# Side-chain replacements in an antibody Fv directed at DCN1

The target is Defective in cullin neddylation protein 1 (DCN1) from Yarrowia lipolytica.

Target sequence: MVRSDWRAQEIRRVMTFTGSKEKTARDALEKFDWNVEVAIDHILNTPQVDLSGASKVFDKYRNADSDEIDLDGTIQYITDLGLSLEEPTVLAVAMTAGSPSVGTFTRKPFVEGWAAIGGDTLPAQQKLCRSFAESMTSLNADFQKIYKFTYGFLLQEGQRVLPQETAVDYWRLLLTGKYEHLDKWLSFVTEKYKRNISRDAWNMLYEFMLFQAKDPSLESYDEDGAWPSVIDEYVEFLKE

Starting Fv, with heavy and light chains each numbered sequentially: VH: QVQLQQSGPRLVRPSQTLSLTCAISGDSVSYNIAAWSWIRQSPSRGLEWLGRTYYRSKWYNKYAVSVESRITVNPDTSRNQFTLQLNSVTPEDTALYYCARLKLITESKIYFDYWGQGTLVTVSS VL: QSALTQPASVSGSPGQSITISCTGTSSDVGRYNYVHWYQQHPDKAPKVLLDEVSKRPSGVSSRFSGSKSGNTASLTISGLQAEDQADYHCQSADSSSTYVFGGGTKLTVL

This is the structural model for those sequences.
């Protein structure tokens, strides 16, 4: 018995019932073990996202040989978005478009990331970038997502910790004008701590900044709490 | 503390290949926020960027149009260095050659922050 | 291949302000907001002085400032000092994503 003959028929049933294109119907059937009812339910409850617009933007900047936006294409793309070199907003773009590393975009994350938020054209992406910049003016939940994203974005394959020089550069980029004691933190890291930066240390600095904003004198700071030791050492450095 | 130490011949005959090496300490040639370049300097042309290499899951190279038919920049991760090969040299290639690190802070911010000591290469018969 | 245009030399007396221009095209200086300046003392490699038109890396005096208008970037040195005597180079990228330098400017402090 040849079961593959029925797959085209099942694809057509899903397409007819849902109004979807063949690729959408096939992908849903493959995801749900060719269960037609489950595939139909998934498609009807999942928004359809047109990827063609963001794909055309990607095509404008890609390296023809690799189908990736390389360093040179990234520079052109960021410039055409109207972003300044000194803006942390570039990291919001990297997060949105799923950039794997500095100076690189790959097609699938780029296209899917932009399409999901309506970035279907370069002008639409430019408008979204202005909204990103507005949301990045304070220590809020949206900014915290970008801050946390940045650690993994900078981490090279095979690395477990972020080199101190890199962490310092990106703390300056992200936190200037947002953390009153940034210069003191950077002095502590470079002069006393002198170690590479763990993900926990990176993430917990953000939580400490929020804590310190509510308790500037640090009277309620608990050395036996859930703070990593680098934060305990920093608090001692601050109290000198 | 990034340091770039250059080595290679100071005299090359016309039509031969110029080969220079840049050894890196305090950083890795495959580090994901840096790129590695060759730049030369002469009285008549000033500073002239020649090419670069960098690693992002694979190696990417870019060369200046003026030399792209003759140049290769090769990284060597095992020795933590990168090399310049410039084929078919002429007296016009006489210059002070530098290797340099291209600093990448964000995806759009690029400048040369660490330079080698320079190697004066003369192309003459 | 393309070079940015700088004056070959400028001079000034201690305490004065001087400006060095760097003129490119709409494909480089006019297109990109990253124009960098390097200071080079005799027998030394260049050292970055300003990045992104006007940003000072850590340790660079506030006497150095930069601006850009159209296709021309400018480096201004205020309160000129003897140690400012050096060669100054501008750098940008062209629309082909290659890096271009100016021909360099020799500053003489009188």

All structures and outcomes here are computed rather than measured, with each replacement judged by how a predictive model scores the interface.

## Heavy chain, S to N at position 108

This variant is inferior to the starting design by the score. Heavy S108, in CDR-H3, lies against target I78 and L85, whereas the asparagine cannot be placed with confidence. A larger polar group may be hard to accommodate beside two aliphatic side chains. The starting design remains the template, the best design so far and the basis of the next variant.

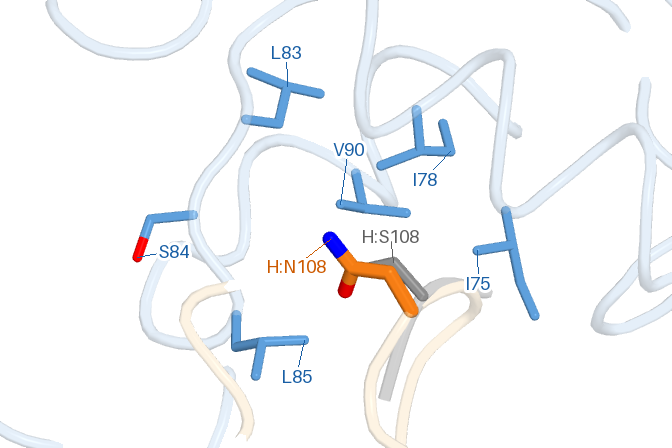
Heavy S to N at position 108 near target I78 and L85, with the old side chain gray, the new one orange and target residues blue. Dashes in these pictures mark polar contacts in a single prediction; the description keeps to bonds found in a majority of the models.

## Heavy chain, S to G at position 108

Glycine at the same position is expected to enhance affinity, and the variant becomes the template. It gives up the packing against target I78 and only grazes L85, so added contact does not account for the gain. Taken with the asparagine result, this suggests that space is tight, or that the loop benefits from backbone angles most accessible to glycine.

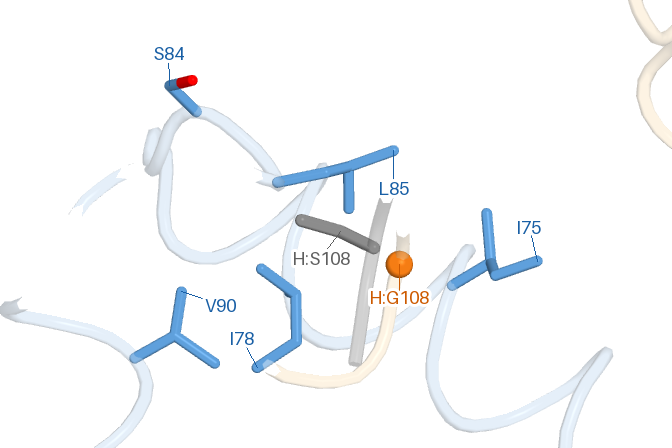
Heavy S to G at position 108, with target I75, I78, S84, L85 and V90.

## Light chain, D to K at position 51

The score marks this replacement as slightly inferior, and the template stands. Light D51, a framework residue, sits close to the like charge of target E86. Reversing the charge could in principle create a salt bridge, but the lysine finds no stable partner on the target. Heavy L104 and I105 gain packing against target V102, and heavy T106 against D169, so the contacts leave the small decline unexplained.

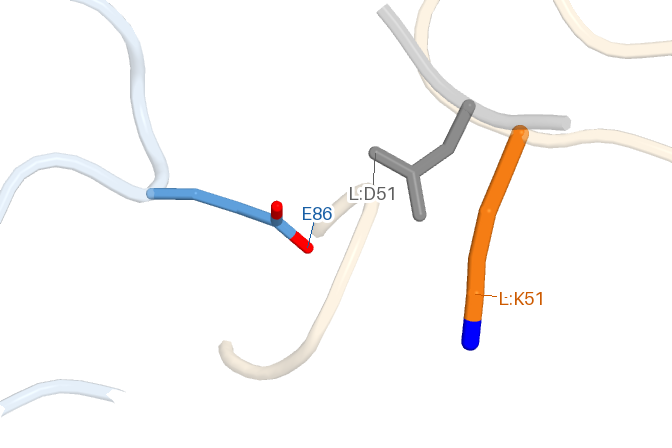
Light D to K at position 51, with target E86.

## Heavy chain, K to A at position 109

A large enhancement of affinity is predicted, and the alanine is carried forward. Heavy K109, in CDR-H3, makes only glancing contact with target E86 despite their opposite charges, while the alanine packs against that residue. Lysine is costly to desolvate and immobilize when no salt bridge repays the expense, and a methyl group probably lets the loop settle more easily.

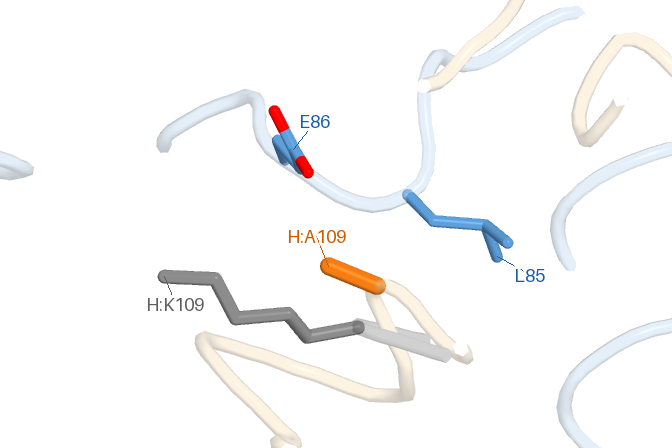
Heavy K to A at position 109, with target L85 and E86.

## Heavy chain, S to N at position 57

The variant scores about level with the template and is not retained. Serine and asparagine at this CDR-H2 position both merely brush target E157. Changes elsewhere run in both directions: light Y32 gains a hydrogen bond to target Q76, for example, while light R31 loses its salt bridge with D80. Position 57 appears to be peripheral.

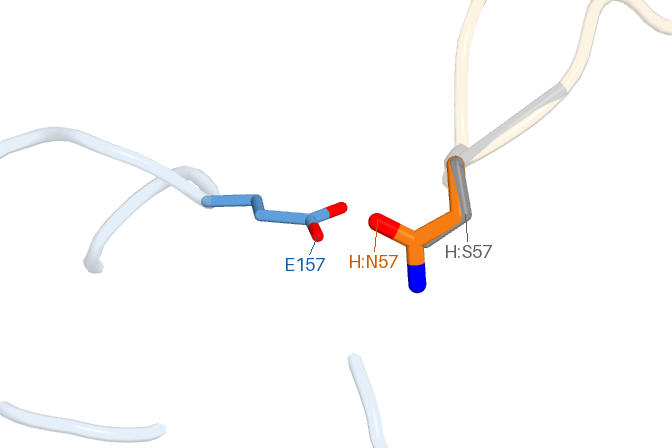
Heavy S to N at position 57, with target E157.

## Heavy chain, Y to L at position 31

Predicted affinity is essentially unchanged, so the template keeps its tyrosine. Heavy Y31, in CDR-H1, forms a hydrogen bond with target T166; leucine cannot, and only just reaches Q156. Nearby packing is redistributed, with heavy E107 gaining target A94 and heavy I33 losing V102, among other shifts. The tyrosine's hydrogen bond seems to be dispensable.

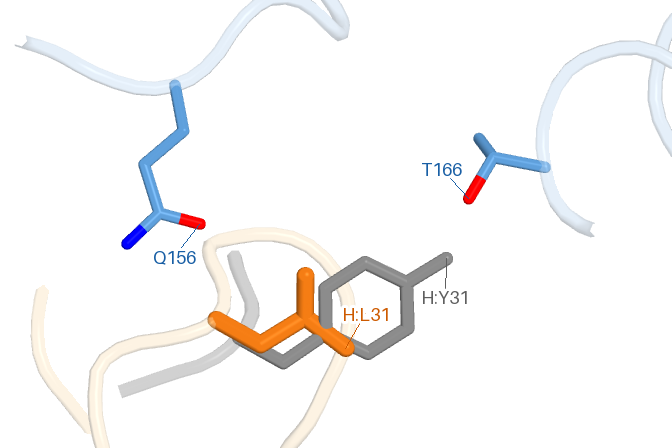
Heavy Y to L at position 31, with target Q156 and T166.

## Heavy chain, Y to S at position 31

Serine is superior by the score and enters the template. Like leucine, it loses the bond to target T166, has marginal contact with Q156, and brings the same shifts at heavy E107 and I33. The contacts therefore do not clearly explain why the two replacements differ. One plausible reading is that a small, readily hydrated residue suits this edge of the interface better than a bulky one.

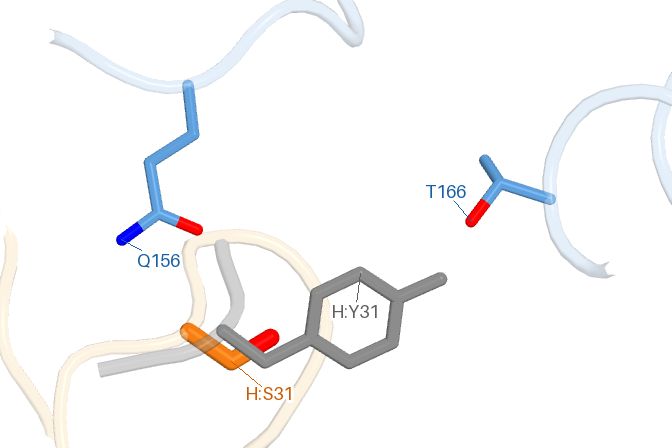
Heavy Y to S at position 31, with target Q156 and T166.

## Light chain, D to N at position 51

This replacement is expected to reduce affinity slightly and is set aside. The amide turns a like-charge approach to target E86 into a hydrogen bond. However, light K55 loses its salt bridge with E86, and heavy K103 its bridge with target D169, which may outweigh the local benefit. Neither neutralizing nor reversing the charge of light D51 helps, so the apparent repulsion may cost little in its full surroundings.

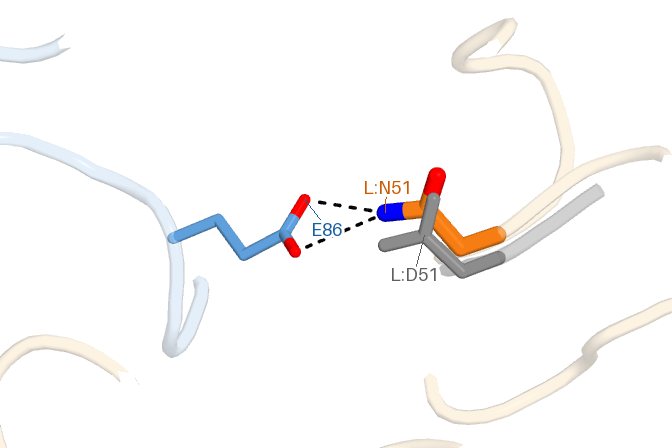
Light D to N at position 51, with target E86.

## Light chain, A to W at position 93

By the score this variant is comparable to the template, which is kept. Light A93, in CDR-L3, has no persistent contact with the target, whereas tryptophan reaches the helical residues D72, I75 and Q76. Meanwhile heavy N32 loses its backbone hydrogen bond to target Q156, and heavy I105 its packing against Y170. The added surface may be offset by the adjustments needed to fit so large a ring.

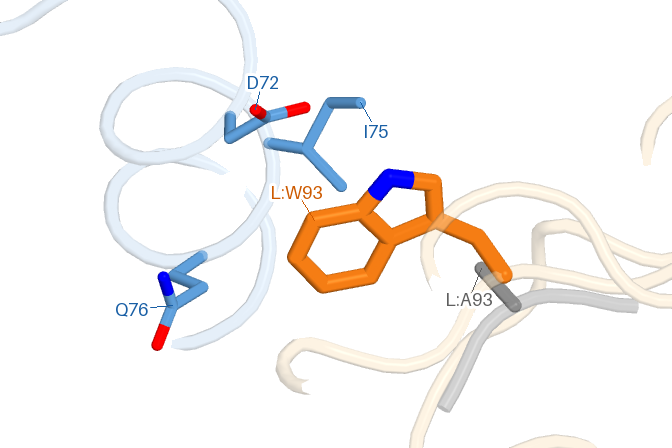
Light A to W at position 93, with target D72, I75 and Q76.

## Heavy chain, E to I at position 107

Isoleucine is predicted to reduce affinity and is not adopted. Heavy E107, in CDR-H3, occupies a largely nonpolar pocket formed by target T74, I78, V90, A94, F105 and F153, where it also makes hydrogen bonds to S99 and the backbone of G103. Isoleucine keeps part of the packing but loses A94, F153 and both bonds. The pocket appears to reward reach and a polar tip, which the shorter, branched side chain lacks.

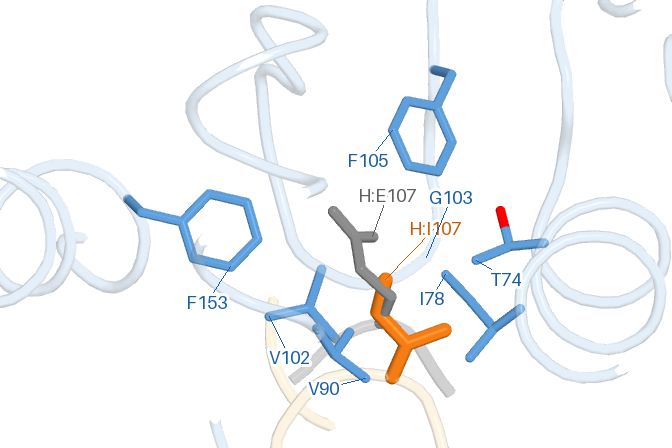
Heavy E to I at position 107, with target T74, I78, V90, G103, F105 and F153.

## Heavy chain, R to L at position 56

The variant is far inferior by the score, and arginine stays. Heavy R56, in CDR-H2, donates a hydrogen bond to the backbone of target V102; leucine rests against T104 instead. Heavy R52 also loses its packing against target L71, heavy Y54 its bond to the L71 backbone, and heavy N32 its backbone bond to Q156. The spread of these losses suggests that the arginine helps hold the neighboring residues in register.

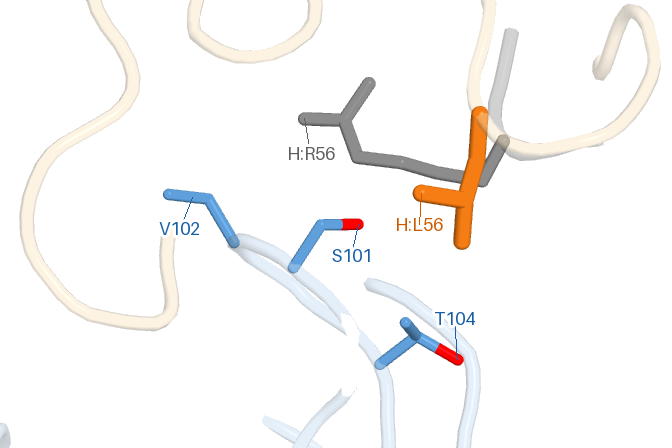
Heavy R to L at position 56, with target S101, V102 and T104.

## Heavy chain, E to F at position 107

Reduced affinity is expected with phenylalanine, leaving the template unchanged. The ring retains all of the glutamate's packing partners and adds target V102 and G103, but it cannot make the hydrogen bonds to S99 and the G103 backbone. Heavy K103 also loses its salt bridge with target D169. Since both nonpolar replacements fall short, the glutamate's polar bonds probably matter more than fuller packing.

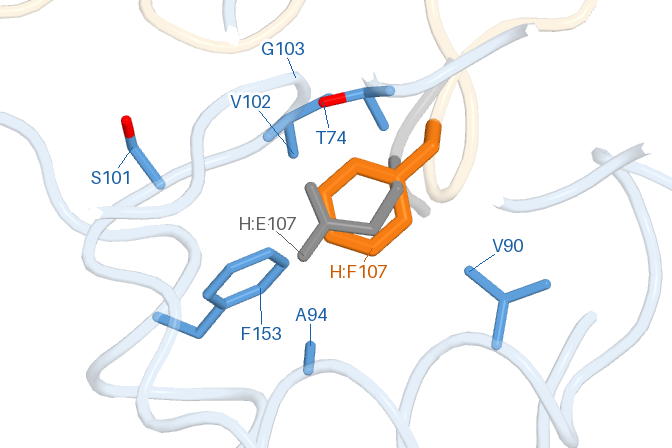
Heavy E to F at position 107, with target T74, V90, A94, V102, G103 and F153.

## Light chain, A to F at position 93

This variant is superior by the score and becomes the template. Phenylalanine spans the gap left by alanine to pack against target D72 and I75, and light Y32 gains contact with I75 and Q76. Some contacts are lost, including the backbone bond from light S95 to Q76. Unlike tryptophan, however, phenylalanine preserves the heavy N32 bond to target Q156 and the heavy I105 contact with Y170, which suggests that the smaller ring fits with less disturbance.

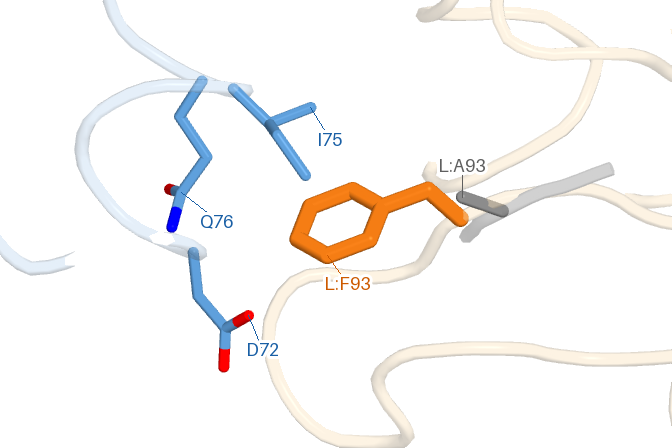
Light A to F at position 93, with target D72, I75 and Q76.

## Heavy chain, N to T at position 32

No appreciable change in affinity is predicted, and the template is retained. Heavy N32, in CDR-H1, bonds to the backbone of target L154, and both packs against Q156 and bonds to it through its own backbone. Threonine keeps only the packing, and heavy S30 also loses its backbone bond to Q156. A new hydrogen bond from heavy S31 to Q156 may compensate in part.

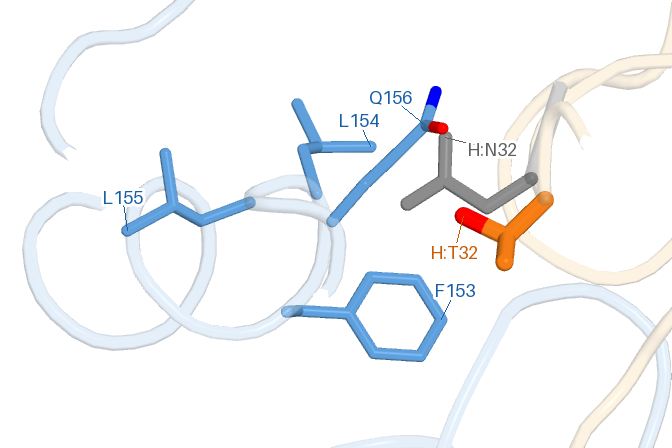
Heavy N to T at position 32, with target F153, L154, L155 and Q156.

## The final design and what the target favors

The best design of the series combines heavy Y to S at position 31, heavy S to G at position 108, heavy K to A at position 109 and light A to F at position 93. It is far superior to the starting design by the score, and its interface is modelled with confidence.

Final sequence: VH: QVQLQQSGPRLVRPSQTLSLTCAISGDSVSSNIAAWSWIRQSPSRGLEWLGRTYYRSKWYNKYAVSVESRITVNPDTSRNQFTLQLNSVTPEDTALYYCARLKLITEGAIYFDYWGQGTLVTVSS VL: QSALTQPASVSGSPGQSITISCTGTSSDVGRYNYVHWYQQHPDKAPKVLLDEVSKRPSGVSSRFSGSKSGNTASLTISGLQAEDQADYHCQSFDSSSTYVFGGGTKLTVL

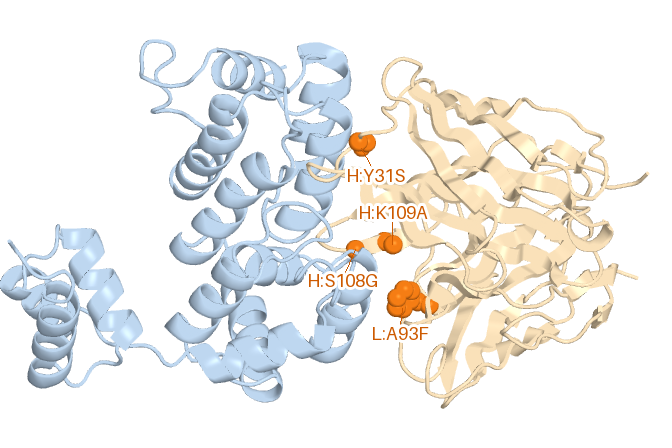
The final complex, with the target pale blue, the binder pale orange and side chains that differ from the start shown as orange spheres.

The predictions favor an interface built around CDR-H3. Heavy position 107 is best served by glutamate, which packs in the pocket while bonding to target S99 and G103. In CDR-H2, heavy position 56 favors the long hydrogen-bond donor arginine, directed at the target V102 backbone. Around these, heavy L104 and I105 supply nonpolar packing, and salt bridges join heavy R52 and K62 to target D72, heavy K103 to D169, light R31 to D80 and light K55 to E86, although no variant tests these residues directly.

Small residues are favored at heavy 108 and 109, a small polar one at heavy 31, and a single aromatic ring at light 93 against target D72 and I75. Heavy 32 and 57 tolerate the modest polar replacements tried.

The predictions argue against trading the hydrogen bonds of heavy 56 or 107 for hydrophobic contact, and against larger polar side chains at heavy 108 and 109. More mildly, they disfavor replacing light D51 simply because it lies near another acid.